Antibody variants against a Bacillota PH domain-containing protein

The target is a PH domain-containing protein from Bacillota: MGYPKFDTPEEEVKRWLNHIALICVSEEFQSLKRELESLYVKSNLDNVRITAFQDALYAFLAQEDDEDCRYQSHSC

The starting antibody Fv, numbered sequentially along each chain, is: VH: QVQLQQSGPRLVRPSQTLSLTCAISGDSILSRFLGWSWIRQSPSRGLEWLGRTNYRSSWKDDYAVSVKSRITVNPDTSRNQFTLQLNSVTPEDTALYYCARRGFVPVFGGFAFGYWGQGTLVTVSS VL: QSALTQPASVSGSPGQSITISCTGTSSDVGRYNGVSWYQQHPDKAPKVLLYMVSKRASGVSSRFSGSKSGNTASLTISGLQAEDQADYHCSSRAWGNKAVFGGGTKLTVL

Predicted structure:
């Protein structure tokens, strides 16, 4: 029932948080995270679990940008 | 110890294809967190990113608009190397060519070029 | 895609601080936390100094620091030394995970 064109700031944050939550439970994200954990243990990094989680999310979001650009080829 | 070793001819005639090879040691070309790029440098243009290939479930490529119609970057997994092919070259393609490794995650440099080949000066001349 | 704008040259005396700017657009410098800086001595390949705006690469002196505001990134070199005389290049992640480079800055020490 409100105007359909714009989210409020609170609705935008909720949408973003829901997006991140869906990424984090996905099999693709978990596969990325596990691969990074293995690499980071081999590289003797500190805080492997946290670092691999953050980097997996970074890689997943970067892949979304790349796919969006390529799929909508007129934008690239 | 990651190393990128370049090879290829230094003189190419106009209208021919420039071909260079970059051999990778210390990393796998199949790493889905790394990208493999070609960059060139000339006095008139400075550093210019040309394109990349990377593996993520399938091979992906992307190229700079300025060369997109003439360029191909090809991986060779059996030799752990990748090549640049630039078709229909002109004297304006004369440059120092570098291959470089780019990370896609913060630990590997967050889209920075952390490792570079030694460079190959390619002259395009009759 | 747009080239990043750097000053053609900067100079400073040993012991001083200098800053090199790198101005892009909302599609690159302003969009991502993906600015990197490279030092290049004559006849050498570029060497990464900073990545993700402000993170130092392994082995890089704390005299090198980076920052960003809006569409402009900055490299600051404090306590200038003769060995710092080189070309400095900025690069940014751009839309579609492309890369763009600045035109380069020649730093002269004294």
């Amino acid at each position: 029932m409100g105007y359909p064109k714009f989210d409020t700031p609170e609705e935008e944050v909720k949408r973003w948080l829901n997006h991140i939550a869906l990424i984090c439970v996905s099999e693709e994200f978990q596969s990325l995270k596990r691969e990074l954990e293995s690499l980071y243990v081999k590289s003797n990094l500190d805080n492997v679990r946290i670092t691999a989680f953050q980097d997996a999310l970074y890689a997943f979001l970067a892949q979304e940008d790349d796919e969006d650009c390529r799929y909508q080829s007129h934008s690239c | 110890q990651v190393q990128l070793q370049q090879s290829g001819p230094r003189l190419v005639r106009p209208s021919q294809t420039l071909s260079l090879t970059c051999a990778i040691s210390g990393d796998s070309i199949l790493s889905r967190f790394l990208g493999w790029s070609w960059i060139r440098q000339s006095p008139s243009r400075g550093l210019e990113w040309l394109g990349r290939t990377n593996y993520r479930s399938s091979w992906k490529d992307d190229y700079a608009v300025s060369v997109k119609s003439r360029i191909t970057v090809n991986p060779d997994t059996s030799r752990n190397q990748f090549t640049l092919q630039l078709n229909s070259v002109t004297p304006e393609d004369t440059a120092l060519y570098y291959c470089a490794r780019r990370g896609f995650v913060p630990v590997f440099g967050g889209f920075a070029f952390g490792y570079w080949g030694q460079g190959t000066l390619v002259t395009v001349s009759s | 895609q747009s080239a990043l704008t750097q000053p053609a040259s900067v100079s400073g005396s040993p012991g001083q601080s200098i800053t090199i700017s790198c101005t892009g657009t909302s599609s690159d410098v302003g969009r991502y936390n993906g600015v990197s800086w490279y030092q290049q001595h004559p006849d050498k390949a570029p060497k990464v100094l900073l990545y993700m705006v402000s993170k130092r690469a392994s082995g890089v002196s704390s005299r090198f620091s980076g920052s960003k505001s809006g569409n402009t990134a900055s490299l600051t070199i404090s306590g200038l030394q003769a060995e710092d005389q080189a070309d400095y290049h900025c690069s940014s992640r751009a839309w579609g995970n492309k890369a763009v480079f600045g035109g380069g800055t020649k730093l002269t020490v004294l």

Every structure and every effect on binding described here comes from calculation rather than experiment.

What happens when VH V105F and VH F111G are made together? Both lie in CDR-H3, where Val105 rests against target Asp55 and Ala59, and Phe111 against target Tyr58 and Ala62.

Result: Predicted affinity falls far below that of the starting baseline, and no reliable binding pose emerges. Crowding at 105 or the missing ring at 111 could be responsible.

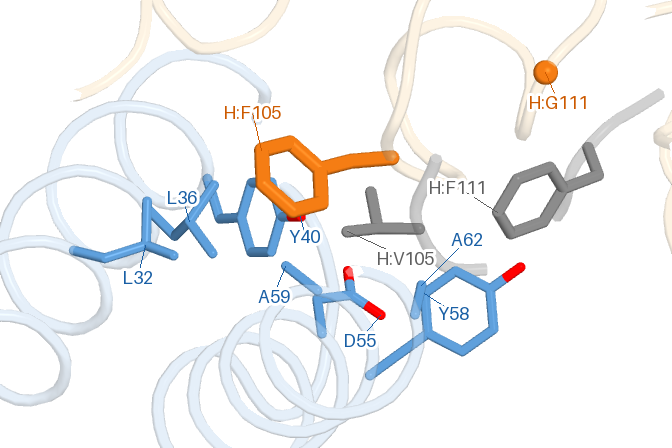
VH V105F and F111G near target Asp55, Tyr58, Ala59 and Ala62, with old side chains gray, new ones orange and target residues blue. These views use one predicted model apiece and draw its polar contacts as dashes; a bond that most other predictions lack is treated as absent in the text.

What does VL G34S do at a CDR-L1 glycine that has no consistent contact with the target?

Result: The calculation favors it, and it becomes the baseline. The serine hydrogen-bonds to target Tyr58, so the gain probably comes from a hydroxyl that glycine cannot offer.

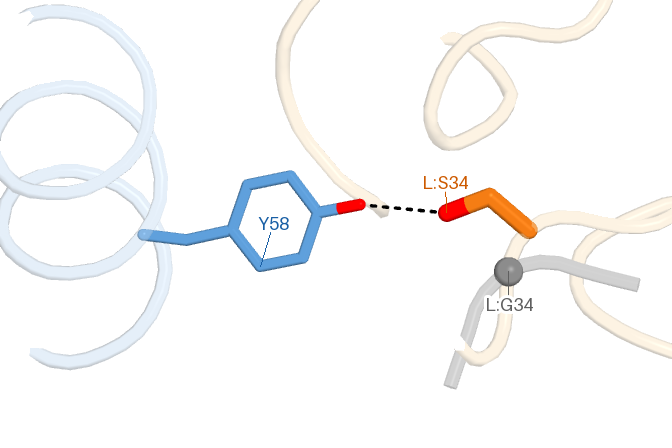
VL G34S beside target Tyr58.

How does VL R31Y fare alongside VL K98E? Arg31 in CDR-L1 forms a salt bridge with target Asp65, and Lys98 in CDR-L3 lies against target Cys76.

Result: The candidate scores far below the baseline and cannot be placed with confidence. Removing positive charges and adding a negative one plausibly suits this acidic stretch of the target poorly, though neither mutation is isolated.

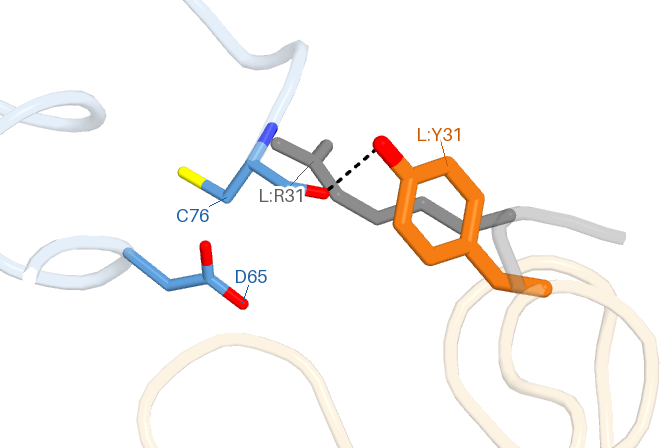
VL R31Y with target Asp65 and Cys76.

Can arginine replace the CDR-H3 proline that sits against target Asp55 and Tyr58, as in VH P106R?

Result: The mutation is strongly disfavored, leaving no dependable pose. Although arginine might pair with the aspartate, the loop may need proline's compact, rigid ring.

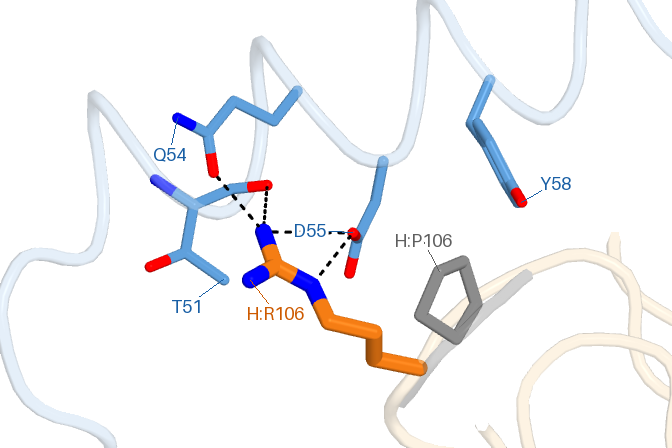
VH P106R near target Gln54, Asp55 and Tyr58.

What about VH R32V? This CDR-H1 arginine hydrogen-bonds to the side chain and backbone of target Ser31, leans on target Leu32 and forms a salt bridge with target Glu35.

Result: Predicted affinity drops sharply, and the binding geometry becomes uncertain. The likely reason is that valine lacks the reach, charge and hydrogen-bond donors those interactions use.

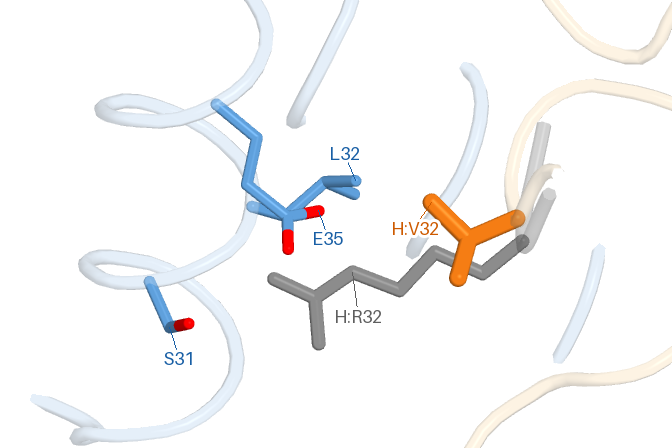
VH R32V with target Ser31, Leu32 and Glu35.

What follows from pairing VH R56K with VH P106G? Arg56 in CDR-H2 makes a salt bridge to target Glu28 and hydrogen bonds to target Gln63 and the Ala59 backbone. VH Pro106 touches target Asp55 and Tyr58.

Result: The pair scores far lower, without a convincing pose. Lysine keeps the charge but has less hydrogen-bonding capacity, while glycine loosens the backbone, and either could matter.

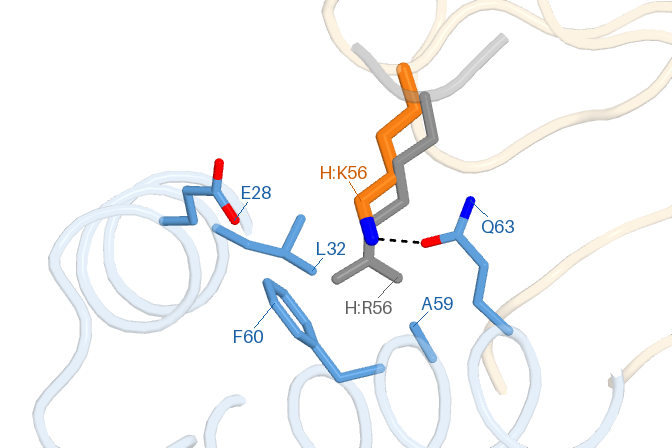
VH R56K near target Glu28, Ala59 and Gln63.

Does a polar side chain suit CDR-H3 in VH V107Q? The valine contacts target Tyr40 and Leu45, and its backbone hydrogen-bonds to target Asp55.

Result: Predicted affinity rises, and the mutation is carried forward. Glutamine keeps the packing, but the backbone bond disappears, as does the contact between VH Pro106 and target Asp55. These contacts do not explain the gain.

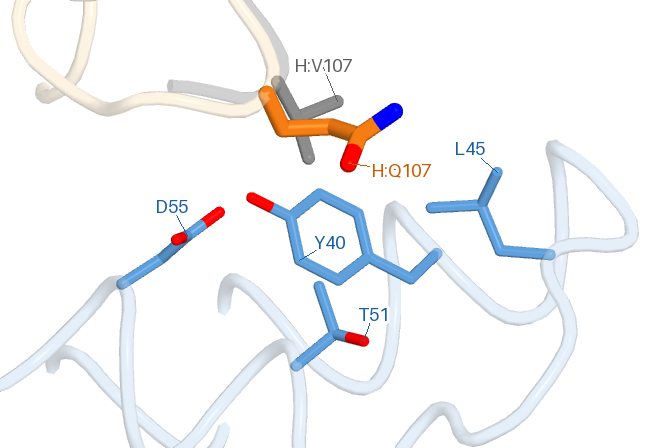
VH V107Q among target Tyr40, Leu45, Thr51 and Asp55.

How does VH P106V compare, putting a similarly sized residue where proline now touches only target Tyr58?

Result: It scores far below the baseline. Valine still meets target Tyr58 and adds a backbone hydrogen bond to target Asp55, but VH Val105 loses contact with target Ala59. This suggests that the loop sits differently without proline.

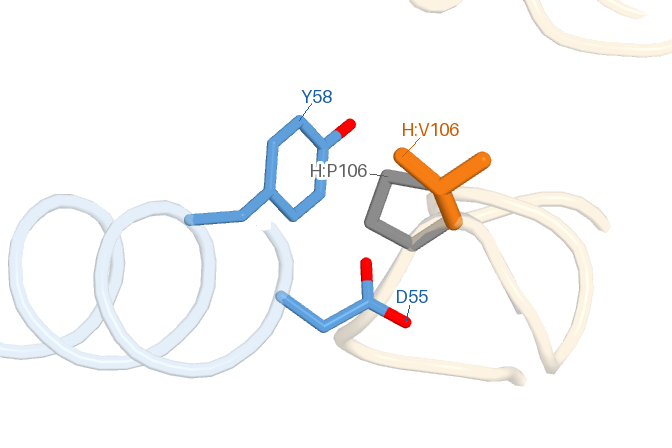
VH P106V with target Asp55 and Tyr58.

What if VH F33V is combined with VH V105L? Phe33 in CDR-H1 lies across target Leu32, Glu35, Leu36, Leu39 and Ala59, while VH Val105 meets target Asp55 and Ala59.

Result: The calculation heavily disfavors the pair and settles on no trustworthy pose. Valine may leave the leucine-rich patch uncovered, or leucine may overfill the space at 105.

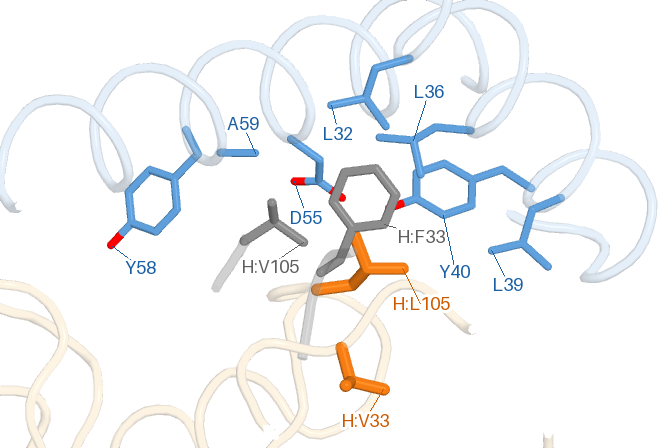
VH F33V and V105L near target Leu32, Leu36, Leu39, Asp55 and Ala59.

Where do VL S34G and VL W95R leave the design? VL Ser34 hydrogen-bonds to target Tyr58, and Trp95 in CDR-L3 covers target Asp65, Asp68 and Cys69.

Result: Predicted affinity is about unchanged, so the baseline stays. The serine's bond is gone, and the arginine touches target Cys76, which loses its contacts with VH Lys68 and VL Lys98. VH Arg56 regains a salt bridge to target Glu28, perhaps offsetting the losses.

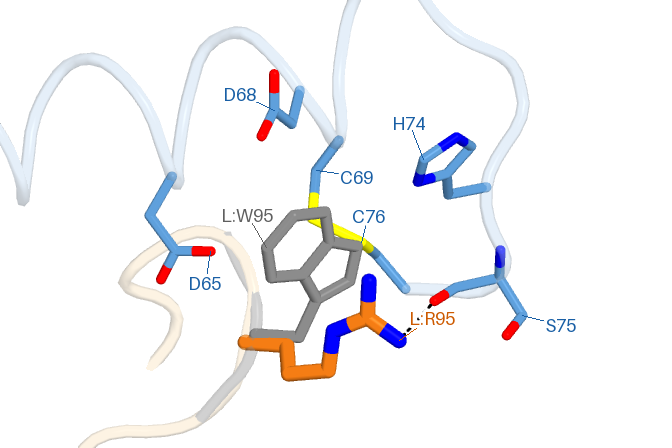
VL W95R near target Asp65, Asp68, Cys69 and Cys76.

And what of VL W95I, replacing the same tryptophan over target Asp65, Asp68 and Cys69 with a smaller hydrophobic residue?

Result: It scores about level and is not kept. Isoleucine only grazes target Cys69 and Cys76. Again VH Arg56 pairs with target Glu28, and VH Lys68 releases target Cys76. The large ring appears dispensable.

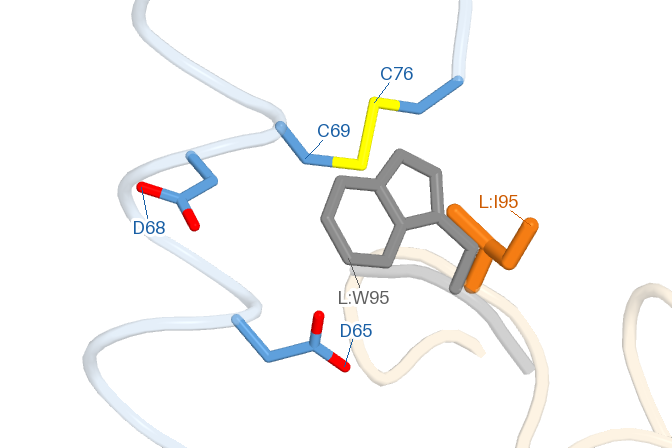
VL W95I with target Asp65, Asp68, Cys69 and Cys76.

What changes with VL K98Y, at the lysine resting against target Cys76?

Result: The calculation shows no real preference, and the baseline stands. Tyrosine keeps that contact, while salt bridges form from VH Arg56 to target Glu28 and from VH Asp62 to target Arg70. A positive charge at 98 seems unnecessary.

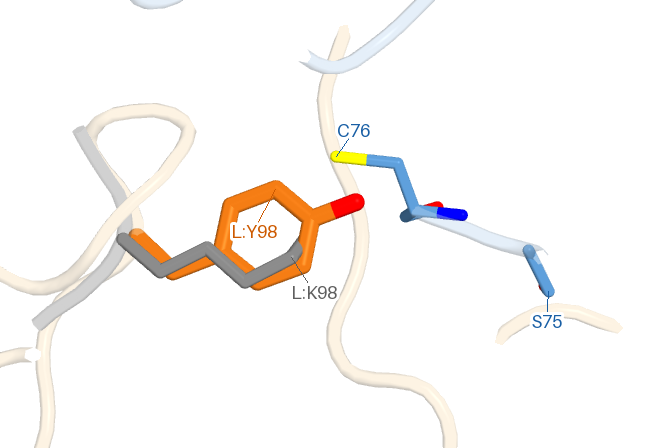
VL K98Y beside target Ser75 and Cys76.

What does VH P106G do by itself, removing the ring that meets target Tyr58?

Result: Predicted affinity falls steeply, and the pose is unresolved. Glycine adds no bulk, so lost rigidity or packing is a likelier cause than crowding.

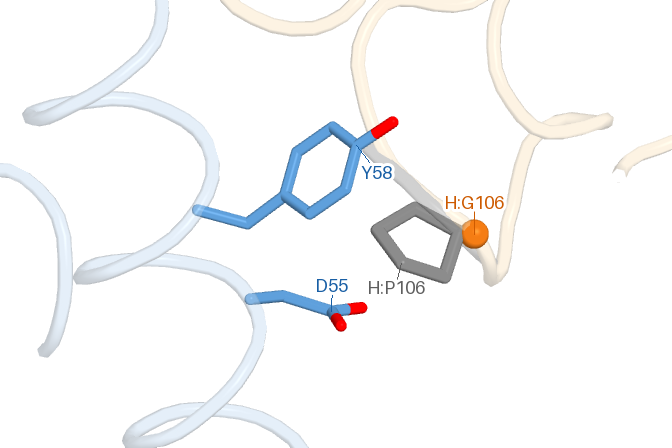
VH P106G, laid onto the earlier design's pose, with target Asp55 and Tyr58.

How do VH R32Q and VH P106K behave together? The arginine engages target Ser31, Leu32 and Glu35, and the proline contacts target Tyr58.

Result: The candidate is strongly disfavored and has no reliable placement. Glutamine cannot form the salt bridge and lysine cannot restrain the backbone as proline does, so both may contribute.

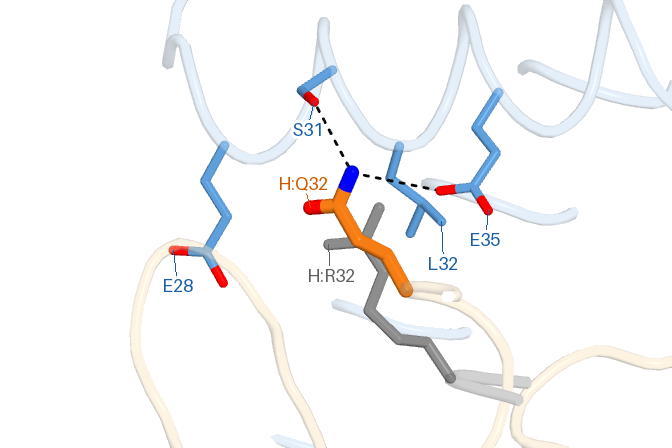
VH R32Q near target Ser31, Leu32 and Glu35.

What comes of VH F104L with VL N97F? Phe104 in CDR-H3 only brushes target Tyr58 and Ala59, while Asn97 in CDR-L3 hydrogen-bonds to the backbone of target Ala62.

Result: The pair scores above the baseline, and both mutations are kept. VH Leu104 lightly touches target Tyr58, and VL Phe97 trades the hydrogen bond for packing against target Ala62 and Asp66. That broader contact may help, but neither mutation can be credited separately.

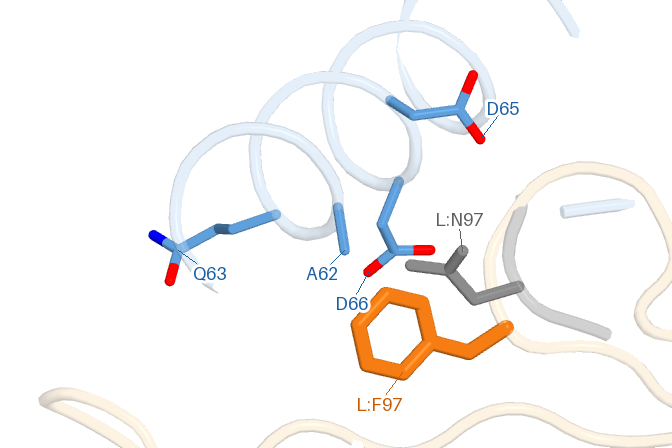
VL N97F with target Ala62, Gln63, Asp65 and Asp66.

How does VL W95R fare on this baseline, where the tryptophan lies against target Cys69 and Ser73?

Result: Predicted affinity holds roughly steady, and tryptophan stays. Arginine touches target Cys69 and forms a salt bridge with target Asp65, but VH Lys68 loses its bond to the target Cys76 backbone. The gains and losses may cancel.

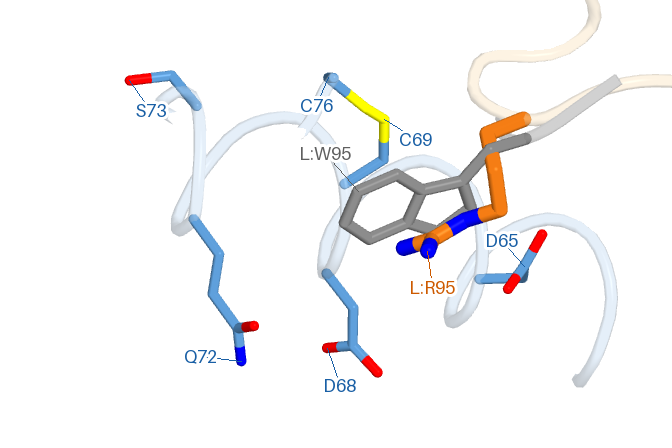
VL W95R near target Asp65, Cys69, Ser73 and Cys76.

The best design carries VH F104L, VH V107Q, VL G34S and VL N97F, and it scores far above the start with a confidently predicted interface: VH: QVQLQQSGPRLVRPSQTLSLTCAISGDSILSRFLGWSWIRQSPSRGLEWLGRTNYRSSWKDDYAVSVKSRITVNPDTSRNQFTLQLNSVTPEDTALYYCARRGLVPQFGGFAFGYWGQGTLVTVSS VL: QSALTQPASVSGSPGQSITISCTGTSSDVGRYNSVSWYQQHPDKAPKVLLYMVSKRASGVSSRFSGSKSGNTASLTISGLQAEDQADYHCSSRAWGFKAVFGGGTKLTVL

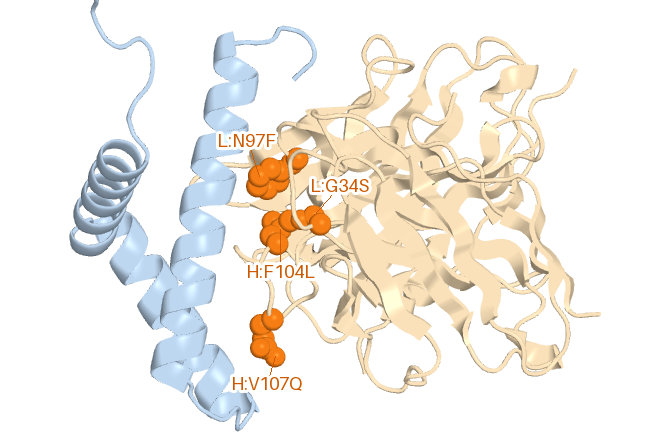
The whole final complex, with the target pale blue, the binder pale orange and side chains that differ from the start as orange spheres.

What, then, does this target want from a binder? Along its helix from Ser31 to Leu39, the predictions favor arginine at VH 32 to pair with target Glu35. Against target Asp55 and Tyr58, they favor proline at VH 106. The modelled interface also rests on aromatic VH Phe33 and Phe111, compact VH Val105 and hydrogen-bonding VH Arg56, although these are changed only in paired mutations. Positive charge meets the target's acidic stretch, with VL Arg31 and Arg93 at target Asp65 and VH Arg52 at target Asp66.

The predictions also prefer glutamine at VH 107, leucine at VH 104 together with phenylalanine at VL 97, and serine at VL 34, though the serine's hydrogen bond is not seen in the final complex. VL 95 tolerates isoleucine or arginine, and VL 98 tolerates tyrosine. The calculation argues against replacing VH Pro106 or removing the long, charged side chain at VH 32. With less certainty, it warns against shrinking the rings at VH 33 and 111, enlarging VH 105, or making VL more negative near target Asp65.